Recognition of a PspA-associated domain by a helical minibinder

The surface that the binder covers on its target, a PspA-associated domain-containing protein from Actinomycetota, is made largely of loops, with parts of strands and a helix. It mixes hydrophobic side chains with acidic groups, exposed backbone and an arginine.

Target sequence: MIVRISGEGQYRLADDVIDQVNQLDAALEGALGGTEQEFRTALSALLSRVRADGQLLDDEELLESDVILPGEDASADDVRGMLTDEGLLPG

The starting binder has 83 residues and meets this surface mainly through its third and fourth helices.

Starting sequence: MLEELRRLHEEYYARVYANRGDPEEMKRIIKEFIRRAVELSPKLRPLGERYVEWVDMAAAKGSVRLLTADIVTFYTEAKRILQ

This is the structural model for those sequences.
Amino acid sequence: MIVRISGEGQYRLADDVIDQVNQLDAALEGALGGTEQEFRTALSALLSRVRADGQLLDDEELLESDVILPGEDASADDVRGMLTDEGLLPG
Amino acid sequence: MLEELRRLHEEYYARVYANRGDPEEMKRIIKEFIRRAVELSPKLRPLGERYVEWVDMAAAKGSVRLLTADIVTFYTEAKRILQ
Repeated sequence: MIVRISGEGQYRLADDVIDQVNQLDAALEGALGGTEQEFRTALSALLSRVRADGQLLDDEELLESDVILPGEDASADDVRGMLTDEGLLPG
Repeated sequence: MLEELRRLHEEYYARVYANRGDPEEMKRIIKEFIRRAVELSPKLRPLGERYVEWVDMAAAKGSVRLLTADIVTFYTEAKRILQ
């Protein structure tokens, strides 16, 4: 799975971490209805998990993305604008 | 300039959203937004070139989700560059 973090880069994630990332994505979507601090915490947790478990790819390789995540400085409105009926992840 | 970019994004995002059933039309609208953003500030040209490639790949997949994310994340990154 190729995950792009906006403004940072592209990560390759192994299949065995996808369920945990999906849980953090659901937490981020739920946090959109909460406080700014709740939103910031959920976004940071999602991005930190991708950074920790993913393999950062070379910036010179533009690969077809499977998932696009907002960067750390994204507003809640930015994230709402990215959502479809499927959320940020496929499935 | 940031205000001009914001107004431009608002206009083009609304058009992209209105065309969510047509990935090829979404692609054309997003590329026009990118071109207009680069006209506002040539500093955005490298970002624009990367996003044009990503938008092409997303449209080739027919992915409304990726195209929607591309216009938003291009805008977010452009704001960071121009601030």

All structures and outcomes here are computed predictions, untested by experiment. Each trial makes substitutions in the current lead, the best binder so far, and the residues named as contact partners belong to the target.

Trial 1. Phenylalanine goes in place of Tyr51, a helix 3 residue that only grazes the target's Arg4 and Ser6. The predicted hold is far looser than that of the starting design, which remains the lead. No reliable pose emerges. Only a hydroxyl is removed, so that group appears to matter, although its slight contacts do not explain why.

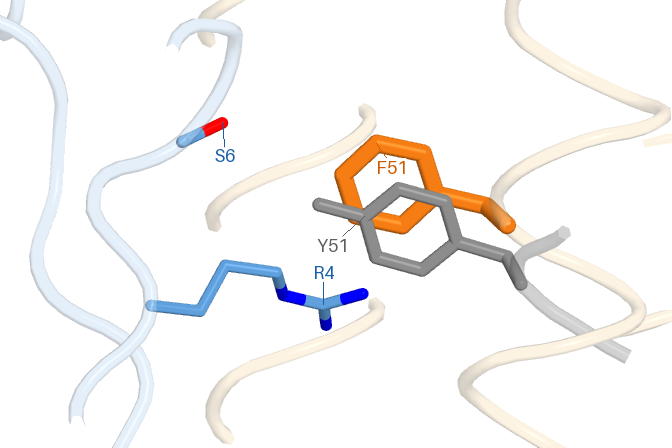
Phenylalanine (orange) in place of Tyr51 (gray), with the target's Arg4 and Ser6 (blue). Dashes in these pictures mark polar contacts in a single prediction; some don't hold up in repeat predictions, and the text doesn't count them.

Trial 2. Isoleucine goes in place of Tyr51, glycine of Glu53, leucine of Ala69 and aspartate of Glu77. Glu53 rests on the target's Leu62, Ala69 on Ile68, and Glu77 hydrogen-bonds to Ser6 and the Gly7 backbone. Modelled engagement wanes sharply, leaving no dependable pose. Losing the tyrosine may be enough, though glycine could also weaken helix 3.

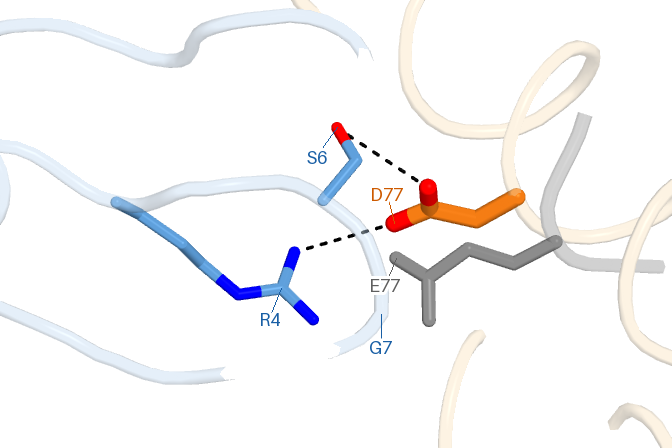
Aspartate in place of Glu77, with the target's Arg4, Ser6 and Gly7.

Trial 3. Tryptophan in place of Tyr51 enlarges the ring beside the target's Arg4 and Ser6. The variant is predicted to be a badly compromised binder and cannot be placed with confidence. Since phenylalanine also fails, aromatic character alone seems insufficient here.

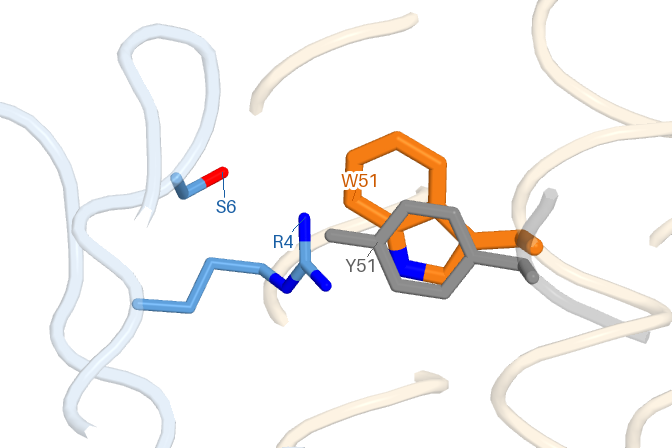
Tryptophan in place of Tyr51, with the target's Arg4 and Ser6.

Trial 4. Arginine goes in place of Trp54, and valine in place of Thr73. From helix 3, Trp54 lies against the target's Arg4, Gln10 and Leu62 and hydrogen-bonds to the Leu63 backbone; from helix 4, Thr73 touches Ser6, Ile68 and Met82. The expected result is a far looser binder, with no settled pose. Repulsion between the new arginine and the target's Arg4 is plausible, but neither substitution is isolated.

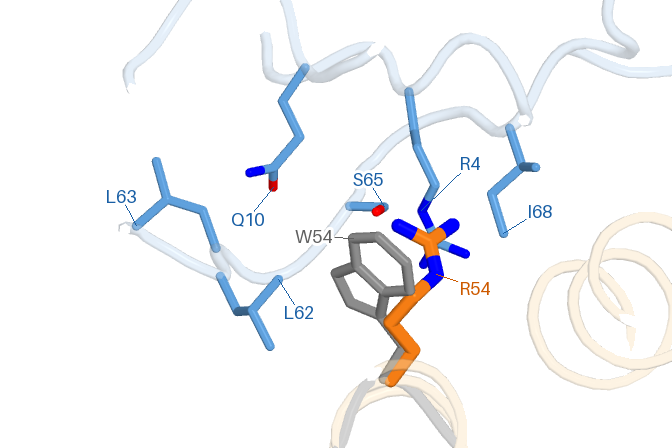
Arginine in place of Trp54, laid onto the earlier pose, with the target's Arg4, Gln10, Leu62 and Leu63.

Trial 5. Helix 4 receives tyrosine in place of Arg65 and histidine in place of Thr68. Arg65 forms a salt bridge with the target's Glu86 and a hydrogen bond to the Asp66 backbone, while Thr68 touches Met82. The computed hold is much looser, and the pose is uncertain. Tyrosine cannot keep the salt bridge, and either ring may fit poorly.

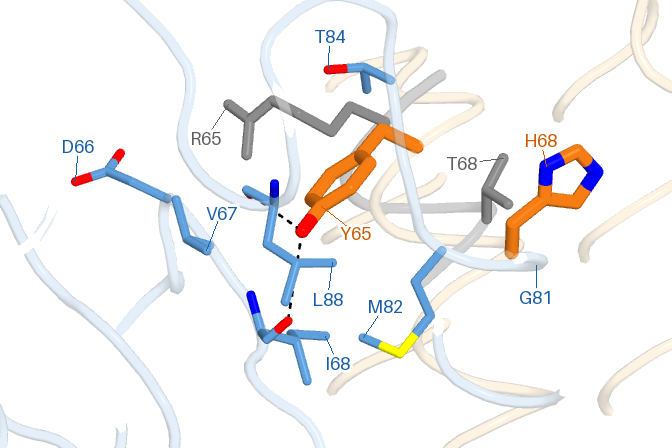
Tyrosine in place of Arg65 and histidine in place of Thr68, with the target's Asp66, Met82 and Thr84.

Trial 6. Tyrosine goes in place of Arg50, aspartate of Glu53, phenylalanine of Trp54 and methionine of Lys79. The first three positions all touch the target's Leu62, and Lys79 pairs with Asp78. Predicted engagement falls steeply, with no trustworthy pose. Remodelling so much around Leu62 probably spoils the fit, and phenylalanine lacks tryptophan's ring hydrogen-bond donor.

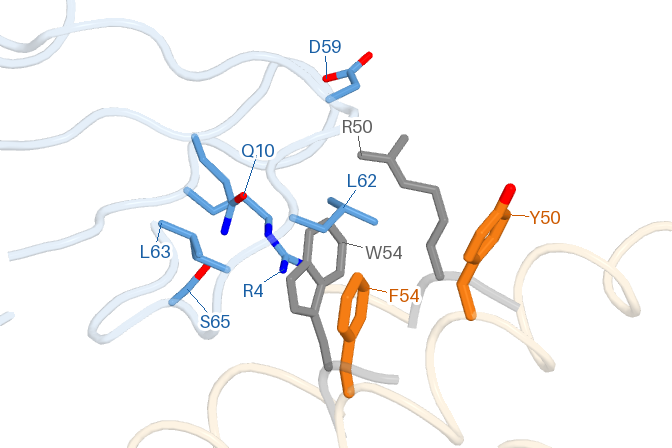
Phenylalanine in place of Trp54 and tyrosine in place of Arg50, with the target's Arg4, Gln10, Asp59 and Leu62.

Trial 7. Tyrosine goes in place of Arg50 and glutamate of Trp54, both against the target's Leu62, along with arginine in place of Lys61 and tyrosine of Thr76. Lys61 bridges to Glu64 and Asp66, and Thr76 hydrogen-bonds to Asp78. The variant is modelled as a severely compromised binder with no clear pose. Loss of Trp54, shared with trials 4 and 6, is one suspect.

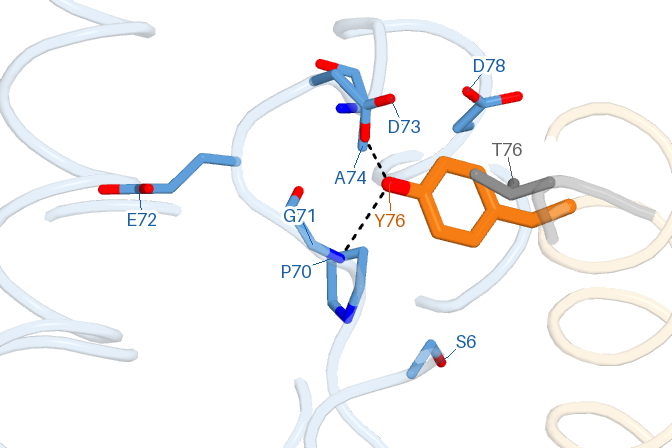
Tyrosine in place of Thr76, with the target's Pro70, Asp73 and Asp78.

Trial 8. Methionine goes in place of Lys61, the partner of the target's Glu64 and Asp66, and glutamate in place of Arg80, the partner of Asp73. Binding is expected to be far looser, and no reliable pose results. These acidic loops probably favor positive partners, and here one is neutralized and the other reversed.

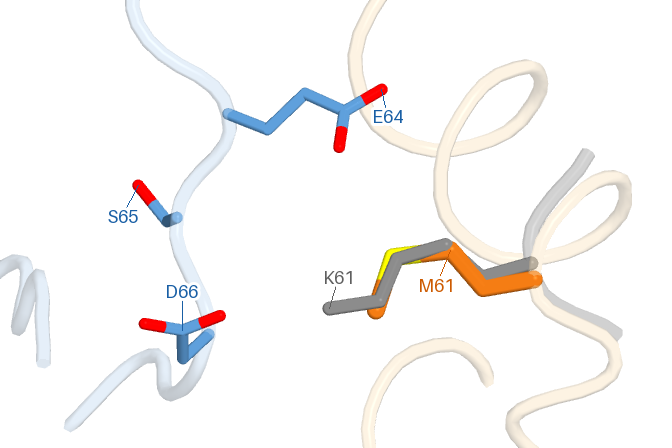
Methionine in place of Lys61, with the target's Glu64, Ser65 and Asp66.

Trial 9. Helix 4 takes valine in place of Thr68, which touches the target's Met82, and glutamate in place of Asp70, which pairs with Arg4. The predicted hold is firmer, and this variant becomes the current lead. Val68 meets both Met82 and Thr84, while Glu70 keeps the salt bridge and also reaches Ile68. The added packing may outweigh the loss of the hydrogen bonds made by the binder's Glu77.

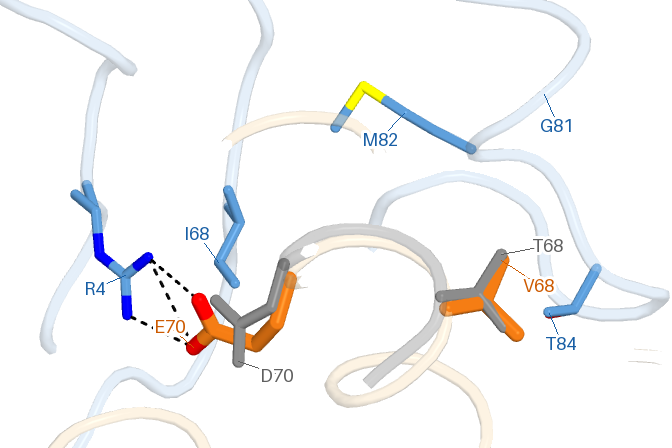
Valine in place of Thr68 and glutamate in place of Asp70, with the target's Arg4, Ile68, Met82 and Thr84.

Trial 10. Leucine goes in place of Thr76, on helix 4, which in the current lead only brushes the target's Asp78. Computed engagement intensifies, and the substitution is kept. Leu76 lies against Asp78, suggesting that the longer side chain fills this space better. Elsewhere in the binder, Glu77 regains its hydrogen bonds, while Lys79 loses its salt bridge and Val72 its contacts with Asp78 and Gly81.

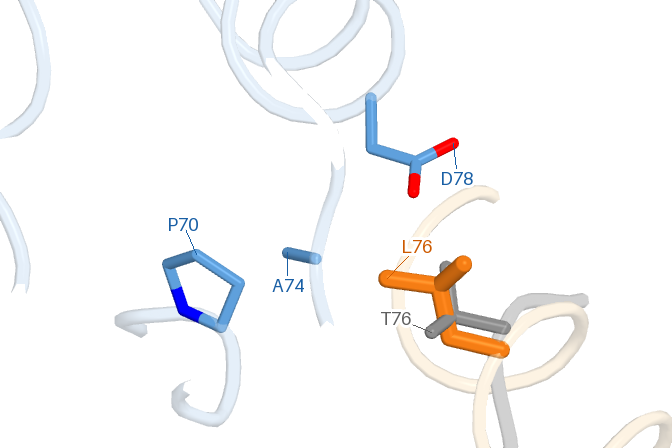
Leucine in place of Thr76, with the target's Pro70, Ala74 and Asp78.

Trial 11. Glutamate goes in place of Val72, which rests on the target's Met82, and lysine in place of Glu77, which bonds to Ser6 and Gly7. The prediction is a greatly compromised binder without a dependable pose. A charge against methionine is probably costly, and lysine cannot accept hydrogen bonds as a carboxylate does.

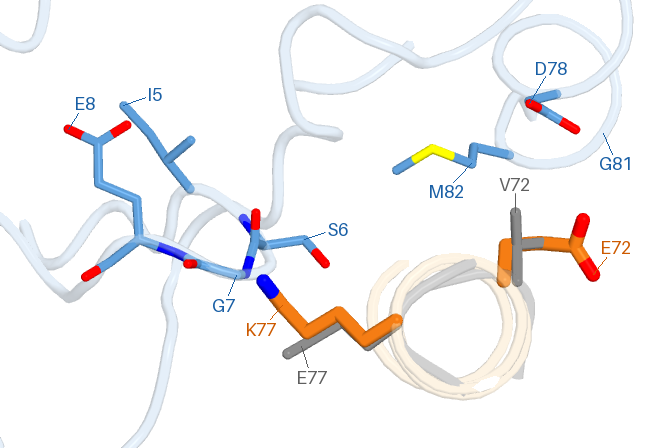
Lysine in place of Glu77 and glutamate in place of Val72, laid onto the earlier pose, with the target's Ser6, Gly7 and Met82.

Trial 12. Proline goes in place of Glu77, at the target's Ser6 and Gly7, and glutamine in place of Arg80, which pairs with Asp73. The result is expected to bind far more loosely. Pro77 scarcely reaches the loop, Gln80 offers a hydrogen bond instead of a salt bridge, and the binder's Arg65 loses its bridge to Glu86. Proline may also distort helix 4.

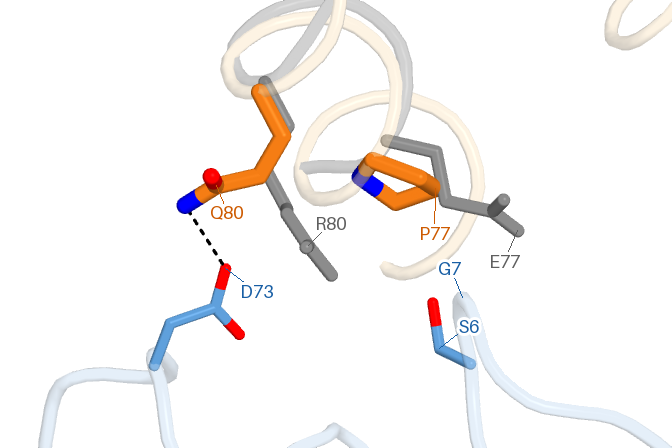
Proline in place of Glu77 and glutamine in place of Arg80, with the target's Ser6, Gly7 and Asp73.

Trial 13. Valine goes in place of both Leu44, a loop residue with no lasting target contact, and Thr73, which touches the target's Ser6, Ile68 and Met82. The modelled hold is firmer, and both substitutions are carried forward. Val73 keeps the same neighbors, so a methyl may suit this largely nonpolar patch better than a hydroxyl, although Val44 could act indirectly. The result points to the Trp54 substitution as the likelier problem in trial 4.

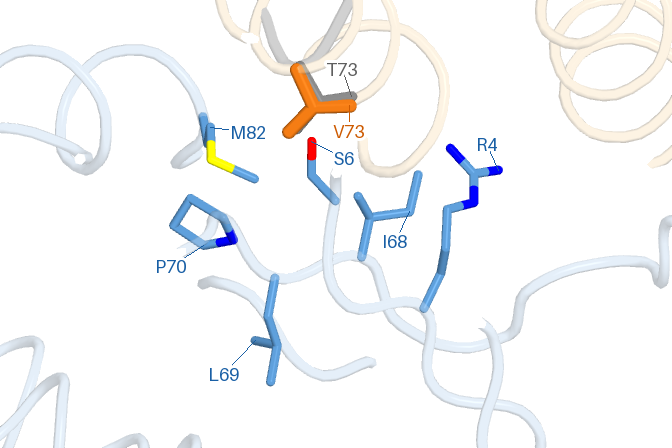
Valine in place of Thr73, with the target's Ser6, Ile68 and Met82.

Trial 14. Lysine goes in place of both Tyr51, near the target's Arg4 and Ser6, and Arg80, which now only skims Ser6, Gly7 and Asp73. Predicted engagement wanes, and the current lead stands. Lys80 forms a salt bridge with Asp73, but Lys51 brings a positive charge close to Arg4, and the binder's Met57 leaves Leu63. The repulsion probably outweighs the new bridge.

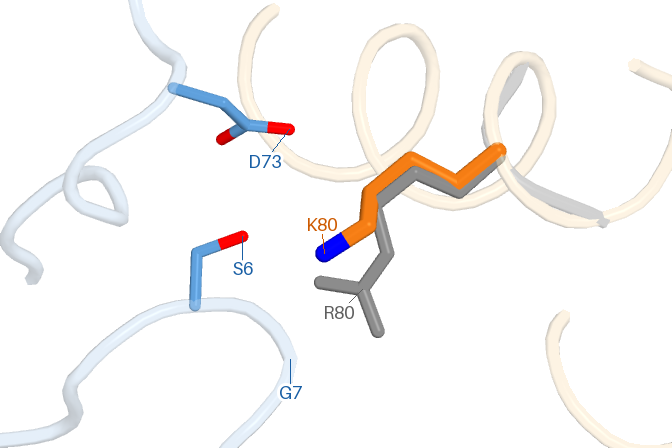
Lysine in place of Arg80, with the target's Ser6, Gly7 and Asp73.

Trial 15. Leucine goes in place of Trp54, glutamate of Lys61, alanine of Arg65 and aspartate of Glu70. Trp54 and Glu70 both meet the target's Arg4, Lys61 pairs with Glu64 and Asp66, and Arg65 with Glu86. The variant is computed to be a severely compromised binder, and its pose is unresolved. Lost packing, lost salt bridges and an acid facing an acidic loop could all contribute.

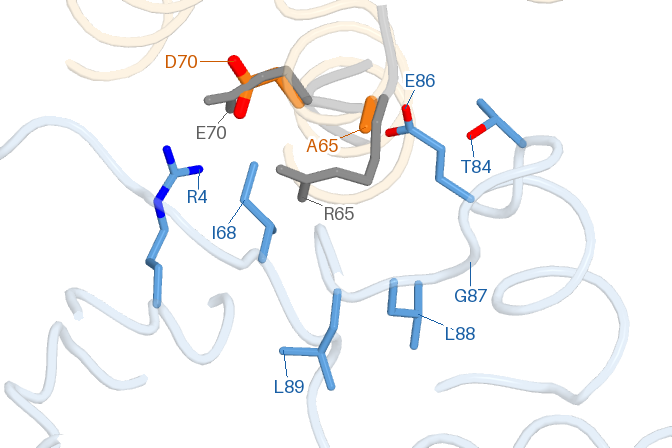
Alanine in place of Arg65 and aspartate in place of Glu70, laid onto the earlier pose, with the target's Arg4, Ile68 and Glu86.

Trial 16. Serine goes in place of Asp22, a loop residue without persistent target contact. The binder is expected to be neither tighter nor looser, and the substitution is not kept. Serine also finds no lasting partner, which probably accounts for the indifference.

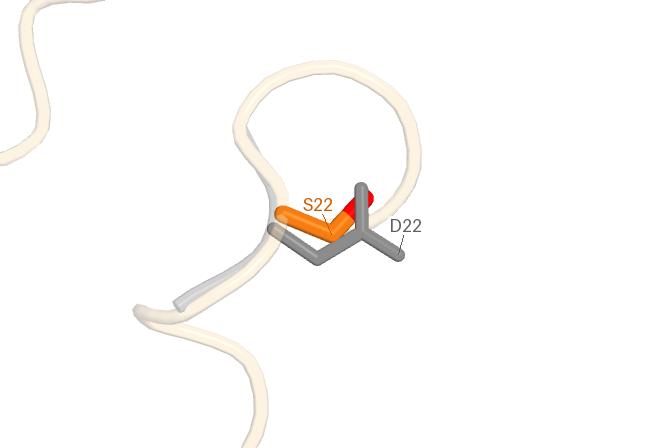
Serine in place of Asp22, with no target residue near enough to draw.

Trial 17. Serine in place of Asp22 returns, with arginine in place of Pro46, alanine of Glu53 and lysine of Arg80. Of the old residues, Glu53 rests on the target's Leu62, Arg80 skims Asp73, and the others lack steady contacts. The predicted hold is firmer, and all four substitutions enter the current lead. Lys80 bridges to Asp73, Arg46 grazes Asp59, Ala53 largely releases Leu62, and the binder's Arg50 gains a hydrogen bond to the Asp59 backbone. Since Ser22 alone makes little difference, a better charge match from the other three is a reasonable inference.

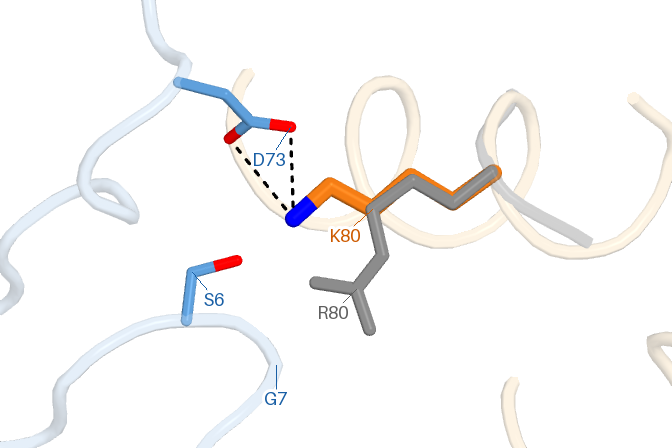
Lysine in place of Arg80, with the target's Ser6, Gly7 and Asp73.

Trial 18. Arginine goes in place of Tyr17, which brushes the target's Leu83 from helix 1, and asparagine in place of Asp56, on helix 3 with no steady contact. Modelled engagement persists essentially unchanged, so the current lead stays. Arg17 hydrogen-bonds to the Leu83 backbone, but the new bond brings no evident net gain in this pairing.

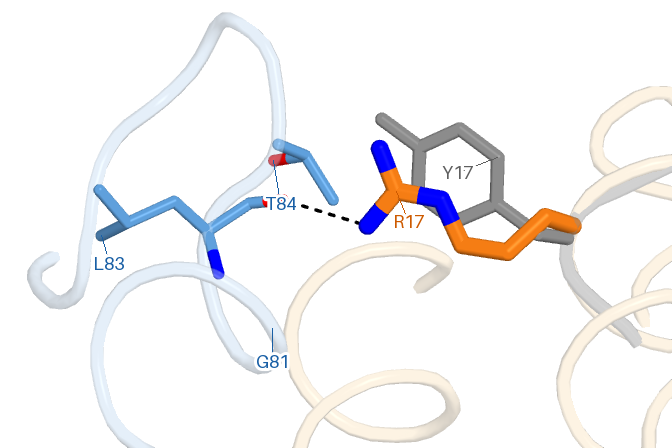
Arginine in place of Tyr17, with the target's Gly81, Leu83 and Thr84.

Trial 19. Arginine in place of Tyr17, beside the target's Leu83, now comes with glutamate in place of Arg20, a loop residue lacking steady contact. The variant is predicted to be an improved binder and becomes the current lead. Arg17 makes the same backbone bond and Glu20 has no lasting partner, so contacts do not explain the difference from trial 18. Glu20 might help by offsetting the charge of nearby Arg17 within the binder.

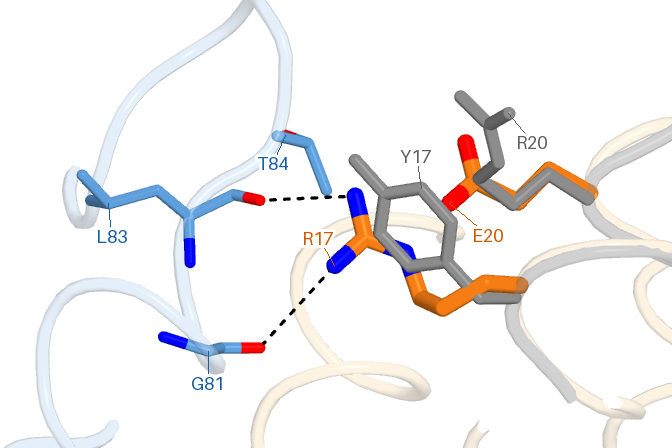
Arginine in place of Tyr17 and glutamate in place of Arg20, with the target's Gly81, Leu83 and Thr84.

The design from trial 19 is the best overall, with a confidently modelled interface and predicted binding far better than at the start. Its new residues are Arg17, Glu20, Ser22, Val44, Arg46, Ala53, Val68, Glu70, Val73, Leu76 and Lys80.

Final sequence: MLEELRRLHEEYYARVRANEGSPEEMKRIIKEFIRRAVELSPKVRRLGERYVAWVDMAAAKGSVRLLVAEIVVFYLEAKKILQ

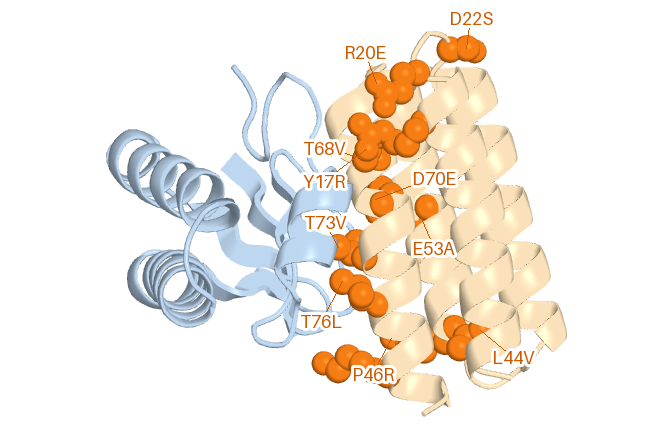
The final complex, with the target pale blue, the binder pale orange and side chains that differ from the start as orange spheres.

Against this target, the predictions favor an aliphatic face on helix 4. The binder's Val68, Ala69, Val72 and Val73 cover the target's Ile68 and Met82, and Leu76 extends that face to Asp78. On helix 3, they favor keeping the broad ring of Trp54 against the target's Arg4, Gln10 and Leu62, and keeping Tyr51 despite its slight contact.

Around this center, they favor matched charges. The binder's Arg50, Lys61, Arg65 and Lys80 meet acidic loops, its Glu70 pairs with the target's Arg4, and its Glu77 bonds to Ser6 and Gly7. From helix 1, Tyr13 and Arg17 reach the target's backbone.

The clearest thing to avoid is replacing Tyr51, even with another aromatic residue. On the less direct evidence of combined substitutions, the predictions also disfavor replacing Trp54, removing the positive charge at binder position 61 or 65, putting a charge at 72, and exchanging Glu77 for lysine or proline.